# Side-chain swaps in a minibinder against a Ferroplasma aldolase family protein

The target is a dihydroneopterin aldolase family protein from Ferroplasma sp.

Target sequence: MLDPARKYFHCTDRERAIFEAGIKLGGIFHQYIGVPVNEGNIKEISRAIEKSVSVQPFVKHVSVEINLGGQSTSFQYTSLSGEMMDVRLTVEYNGQVVRAGMHYVQDLNYPLMYLEE

Starting binder sequence: GKDFSDMSLEEFSKIMEELIDEGDYDAARQLLTVLKELAESGNASVKPVRTKDGVLYASNYKDKNGNQRFKASYEKH

Backbone model:
Amino acid sequence: MLDPARKYFHCTDRERAIFEAGIKLGGIFHQYIGVPVNEGNIKEISRAIEKSVSVQPFVKHVSVEINLGGQSTSFQYTSLSGEMMDVRLTVEYNGQVVRAGMHYVQDLNYPLMYLEE
Amino acid sequence: GKDFSDMSLEEFSKIMEELIDEGDYDAARQLLTVLKELAESGNASVKPVRTKDGVLYASNYKDKNGNQRFKASYEKH
Repeated sequence: MLDPARKYFHCTDRERAIFEAGIKLGGIFHQYIGVPVNEGNIKEISRAIEKSVSVQPFVKHVSVEINLGGQSTSFQYTSLSGEMMDVRLTVEYNGQVVRAGMHYVQDLNYPLMYLEE
Repeated sequence: GKDFSDMSLEEFSKIMEELIDEGDYDAARQLLTVLKELAESGNASVKPVRTKDGVLYASNYKDKNGNQRFKASYEKH
């Protein structure tokens, strides 16, 4: 795998993969929170996020689900929030595979970004 | 009239599907970013998104009740 930025990283390949997963999740949250959403556009919004993230370096798989939580309006928008998003992300760097995600955890009242494995 | 731009949500959905189906993921991502910026600004404005096949114009305005609305138009080459 060609990585022109490799010389700037002083870490293991596993540490690099974890770092990249964190950057992708943080980017998804920061870039898309606030997008106007409703029942009429959530499918297209989730597909657009998925496709936009899937072409980024080291991303092997991403799925985005948006749940409005029963606040359905025909013509009104709400702002996309972290509590509405369920993200699953797989990153691979130089053979190291990391699975990560973002999910709203009720106990924490927080859209937690987490690592699996 | 402009008060019927509730159709703009459906138009956004169609345009987003079209961009994704054409593989123009950069334009799809830019459109989402522009919509967020328009939603946060609160002022009427128009922002272009250059696509592989043309120019997409996304805009916001306030309806008669003061509610923020969004619309788009897409000019293909």

Every structure and outcome described here is computed, not measured in an assay.

## F70S

The F70S variant's predicted affinity is lower than that of the starting design, which serves as the reference. Binder F70, on strand 3, lies against target P36 and Y77. With serine there, the binder cannot be placed reliably. A small polar group is probably a poor substitute for an aromatic ring against these two cyclic side chains.

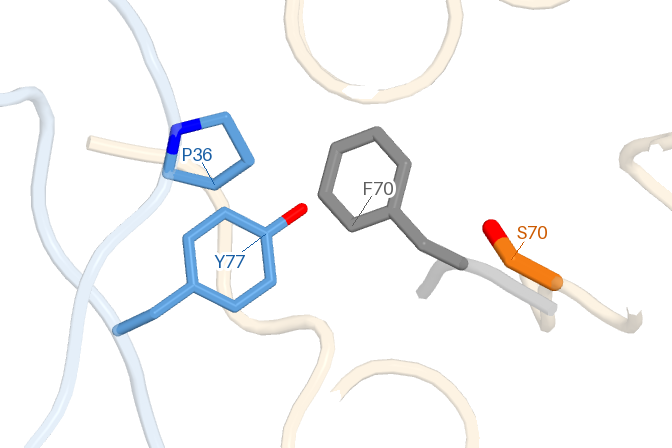
F70S beside target P36 and Y77, with the old side chain in gray, the new one in orange and target residues in blue. Here and below, any dashes link polar atoms that lie close in one sampled model; some don't hold up in repeat predictions, and the text doesn't count them.

## T33Q

For T33Q, predicted binding shows no clear change. Binder T33, in helix 2, hydrogen-bonds to target Q31, and the longer glutamine bonds to that residue's backbone, while binder R29 loses its contact with Q31. One polar link appears to stand in for another, and the reference is unchanged.

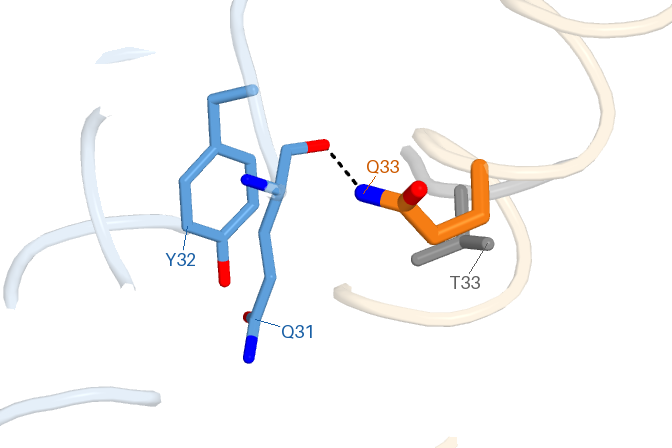
T33Q with target Q31 and Y32.

## M16K + F70S

The M16K + F70S variant is expected to bind far worse than the reference. Binder M16, in helix 1, rests against E44 and A48 on a target helix, and F70 covers target P36 and Y77. The variant has no dependable pose. Since F70S alone costs less, lysine probably adds to the damage, perhaps by putting a charge where the target's A48 suits a nonpolar partner.

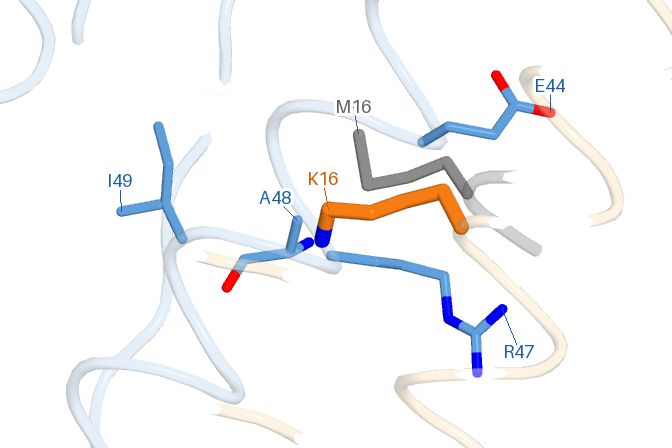
M16K near target E44, R47, A48 and I49, with the variant laid onto the earlier design's pose.

## R29F + K36I

With R29F + K36I, the modelled interaction is weakened. Both positions are in binder helix 2. R29 touches target Q31, while K36 runs along target I33, G34 and V35 and hydrogen-bonds to the I33 backbone. The variant's placement is uncertain. Isoleucine cannot donate that side-chain hydrogen bond, but the loss cannot be assigned to either swap alone.

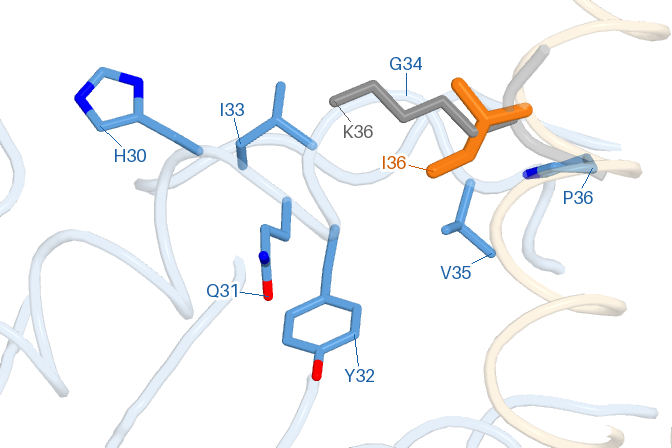
K36I beside the target stretch from H30 to P36.

## E10Q

Compared with the reference, E10Q is predicted to bind better. Binder E10, in helix 1, has no persistent target contact, whereas glutamine settles against G40 in a target loop. Binder S13 gains a hydrogen bond to target N41, and binder K14 and E17 gain contacts with target E44 and R47, respectively. Binder L9, I20 and Y25 give up some packing.

Removing a negative charge near the target's acidic E44 may let this part of the helix sit more comfortably. The E10Q variant becomes the reference.

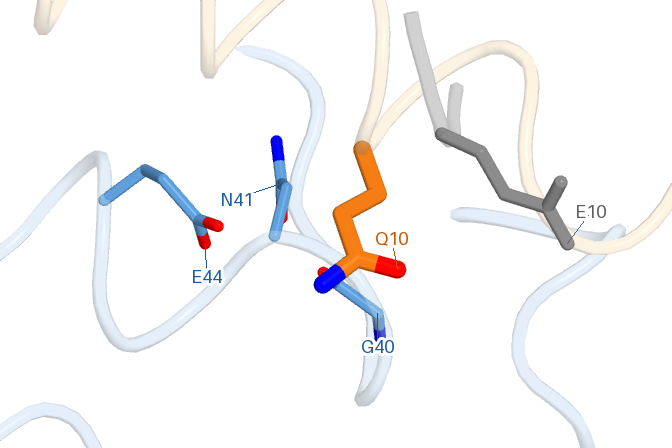
E10Q with target G40, N41 and E44.

## A39K

Once A39K is made, the binder is expected to grip the target far more loosely. Binder A39, in helix 2, fits against target P36 and Y77, and the lysine variant yields no trustworthy arrangement. A site that holds a methyl group this closely may lack room for a long, charged side chain.

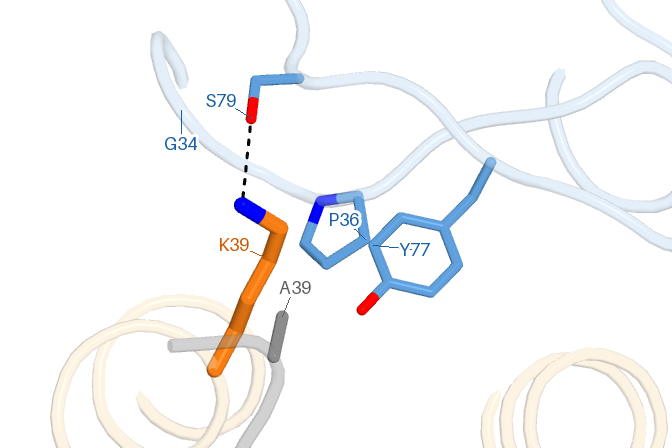
A39K among target G34, P36, Y77 and S79.

## S13A

The S13A variant's computed affinity is about the same as the reference's. Binder S13, in helix 1, hydrogen-bonds to target N41 and touches E44. Alanine gives up the bond but contacts target E44 and I45, and binder S5 picks up target F75. The hydroxyl seems dispensable, possibly because nonpolar packing compensates. The reference retains serine.

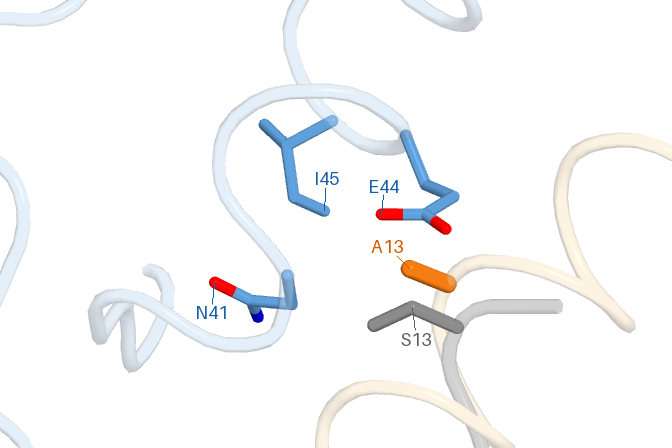
S13A with target N41, E44 and I45.

## L9F + Y25A

For L9F + Y25A, predicted binding falls steeply. Binder L9, in helix 1, nests among target P36, V37, N41 and Y77, and binder Y25, in helix 2, meets target V55. No convincing pose emerges for the variant. Phenylalanine could crowd the first site and alanine could leave the second uncovered, but their effects are not separated.

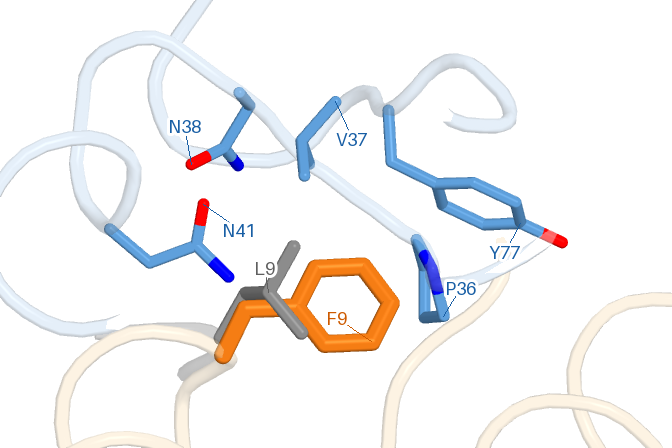
L9F among target P36, V37, N38, N41 and Y77.

## L35Y

The L35Y variant probably binds far worse, according to the prediction. Binder L35, in helix 2, presses on P36 in a target strand. With tyrosine, the position of the binder is unresolved. The larger, rigid ring and its hydroxyl may not fit the space that leucine fills beside the proline.

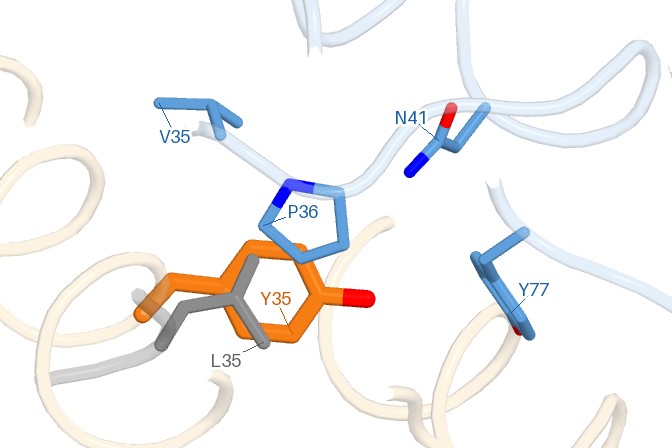
L35Y near target V35, P36, N41 and Y77.

## S13P + D21H

With S13P + D21H, the predicted interaction is severely undermined. In binder helix 1, S13 hydrogen-bonds to target N41 and D21 forms a salt bridge with target R47. The variant cannot be positioned with confidence. Proline tends to disrupt helices and histidine removes the bridge's negative charge, so either swap could be responsible.

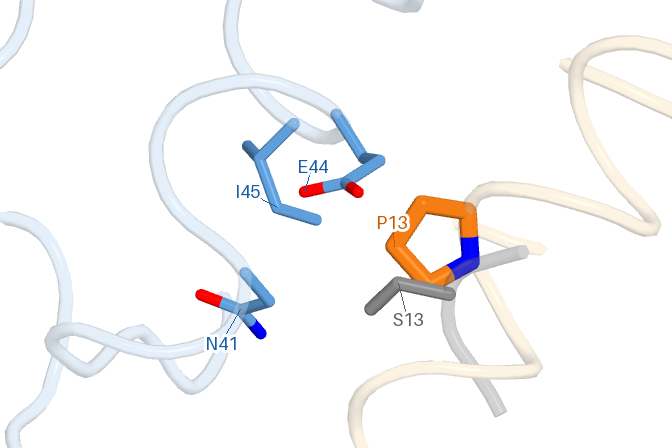
S13P with target N41, E44 and I45.

## K36N

Set against the reference, K36N is computed to bind worse. Binder K36 hydrogen-bonds to the backbone of target Q31 and I33 and lies along G34 and V35. The asparagine variant lacks a well-defined pose. Asparagine can donate hydrogen bonds but is short and uncharged, which suggests that lysine's reach or charge matters. The earlier loss with R29F + K36I is consistent with this reading.

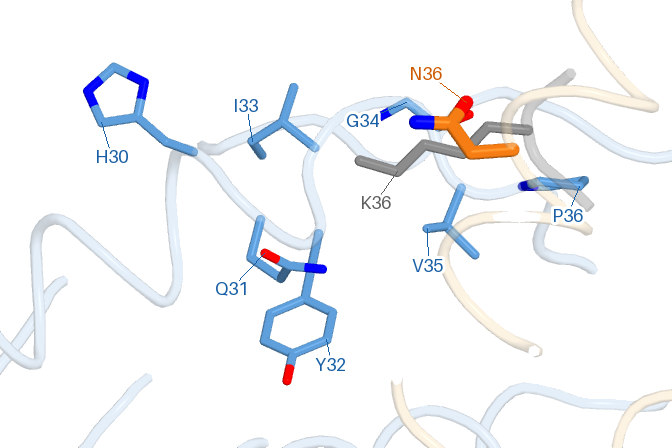
K36N beside the target stretch from H30 to P36.

## E17Q

With E17Q in place, the binder is predicted to hold the target more loosely. Binder E17, in helix 1, sits near the like charge of target E44 but also forms a salt bridge with target R47. Glutamine loses the bridge and only grazes E44. Binder L9 and Q10 shed contacts, while binder Y25 and L32 gain some. The attraction to arginine apparently outweighs any repulsion from the nearby glutamate.

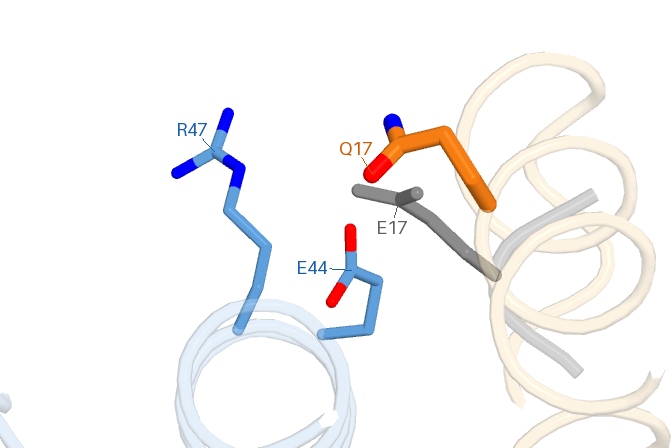
E17Q with target E44 and R47.

## S13T

The S13T variant's modelled affinity roughly matches the reference's. Threonine touches target N41 and E44 without serine's hydrogen bond to N41. Binder S5 gains a bond to the target F75 backbone and binder R29 contacts target Q31, while binder K14 and E17 lose packing. As with alanine, a small side chain seems sufficient here. The swap is not carried forward.

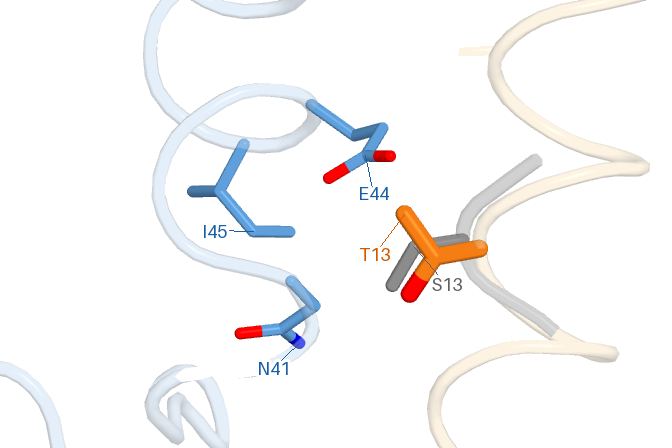
S13T with target N41, E44 and I45.

## F70I

For F70I, predicted binding goes down. Binder F70 contacts target Y77 in the reference, but isoleucine makes no lasting contact with the target. Binder L9 also loses target P36 and Y77, and binder Q10 loses target G40, although binder I20 and Y25 gain contacts along the target helix. Together with F70S, this suggests that the site needs the size or flat shape of the ring, and that hydrophobicity alone is insufficient.

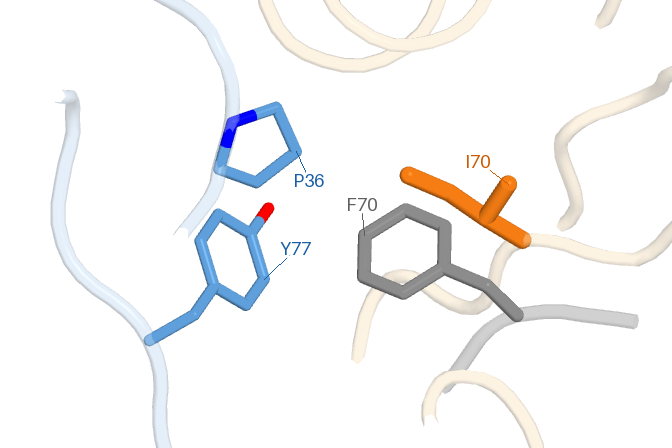
F70I beside target P36 and Y77.

## I20V

The I20V variant is expected to bind far better than the reference. Binder I20, in helix 1, rests on target A48 and K51, and the smaller valine keeps both while adding R47. Binder D6 gains a hydrogen bond to target N38, binder Y25 reaches target K51, and binder L32 trades target V35 for I45. Binder K14 loses target E44.

Trimming one carbon may let the helices nest better, although these modest contact changes do not fully explain the size of the gain. This variant, carrying E10Q + I20V, becomes the reference.

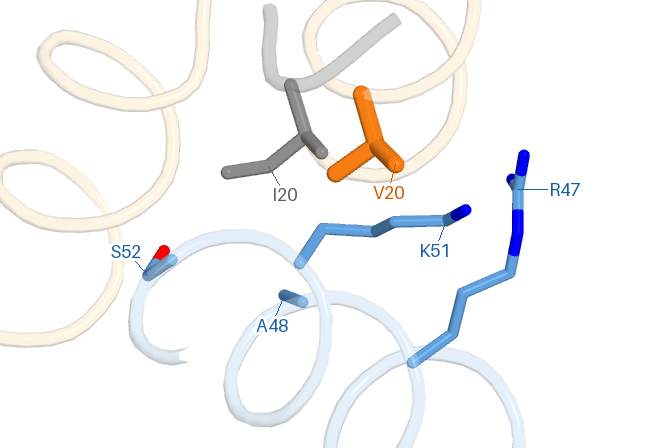
I20V with target R47, A48, K51 and S52.

## A39F

With A39F, the computed interaction is greatly weakened. Binder A39 touches target P36 in this reference, and phenylalanine extends over P36, Y77, T78 and S79. Binder F70 also gains target P36. However, binder L9 loses P36, and the hydrogen bonds from binder D6 and S13 to target N38 and N41 disappear.

The ring appears to win local contacts at the expense of the fit elsewhere. Lysine also fares badly here, so bulk is the likely shared problem.

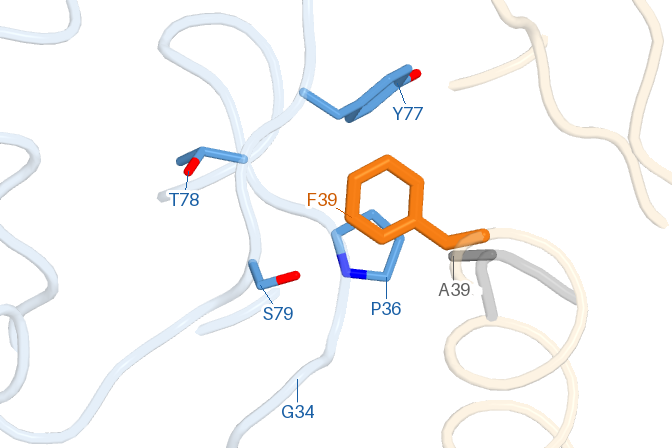
A39F among target G34, P36, Y77, T78 and S79.

## S13A + Q68K

In comparison with the reference, S13A + Q68K is predicted to bind better. Alanine again exchanges the hydrogen bond to target N41 for packing on E44 and I45. On binder strand 3, Q68 only brushes target Y77, whereas lysine lies against it, a pairing that suits a long cationic side chain and an aromatic ring.

The pose shifts, and binder Q10 now touches target N41 and hydrogen-bonds to target E44 and the G40 backbone. Binder D6 loses its bond to target N38, and binder M16 and E17 move off target E44. S13A alone is neutral on an earlier reference, which hints at a role for lysine, but Q68K is not tested alone. Both swaps enter the reference.

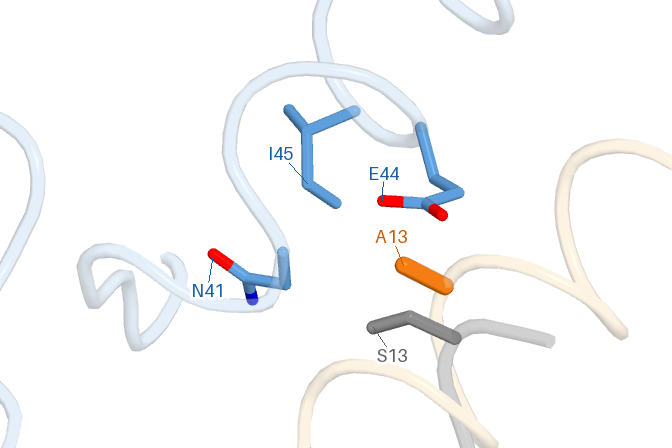
S13A with target N41, E44 and I45.

## E17W + R69L

After E17W + R69L, the binder's modelled grip is far looser. Binder E17 forms salt bridges with target R47 and K51. Tryptophan lies against both and against A48, but cannot pair with their charges. On strand 3, binder R69 rests on target F75, which leucine scarcely reaches.

Binder V20 gains target S52, but the backbone hydrogen bonds linking binder Q10 to target G40 and binder A39 to target Y77 are lost. Losing the acid fits the E17Q result, though either swap may contribute.

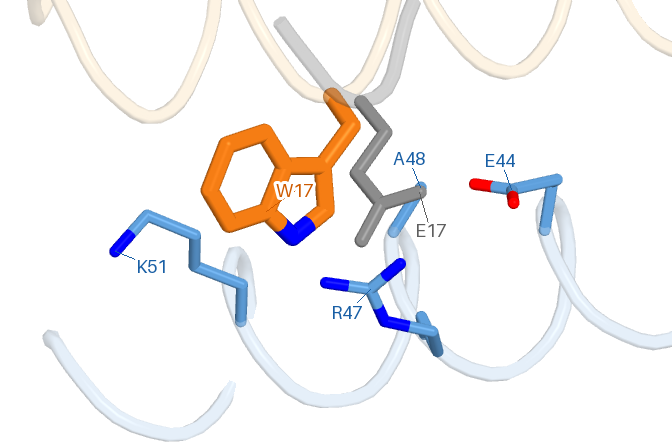
E17W with target E44, R47, A48 and K51.

## The best design and what the target favors

The best design carries E10Q + S13A + I20V + Q68K. It is predicted to bind far better than the starting design, and its modelled interface is confident.

Final binder sequence: GKDFSDMSLQEFAKIMEELVDEGDYDAARQLLTVLKELAESGNASVKPVRTKDGVLYASNYKDKNGNKRFKASYEKH

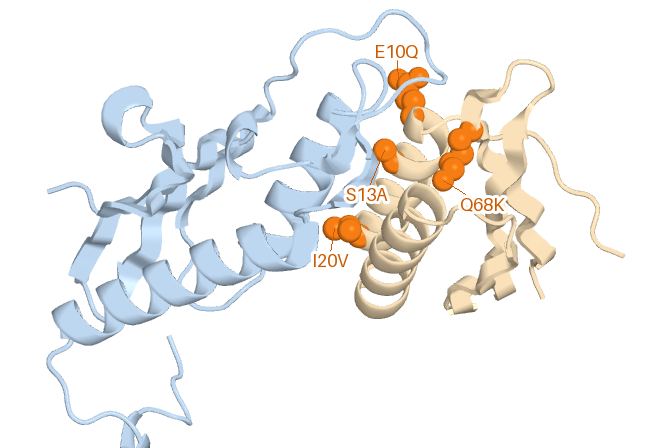
The whole final complex, with the target in pale blue, the binder in pale orange and side chains that differ from the start as orange spheres.

Along the target helix from E44 to V55, the predictions favor compact side chains with well-placed charges. Binder position 10 does better with a neutral amide than an acid near target G40 and E44. Position 17 favors an acid facing target R47 and K51, and binder D21 also pairs with K51 in the best design. Position 20 prefers valine to isoleucine, and position 13 accepts alanine, serine or threonine. Binder M16 and Y25 supply packing, though neither is varied alone.

Around target P36, F75 and Y77, the predictions favor a close fit, with leucine at binder 35, a small residue at 39 and an aromatic ring at 70. Binder L9, K68 and R69 complete this patch, with less certain individual roles. Binder position 36 favors a long lysine that reaches the backbone of target Q31 and I33.

The predictions argue against added bulk at binder 35 or 39, a shorter side chain at 36, and loss of the ring at 70 or the acid at 17. Lysine at 16 and proline at 13 are also suspect, although each appears only alongside another swap.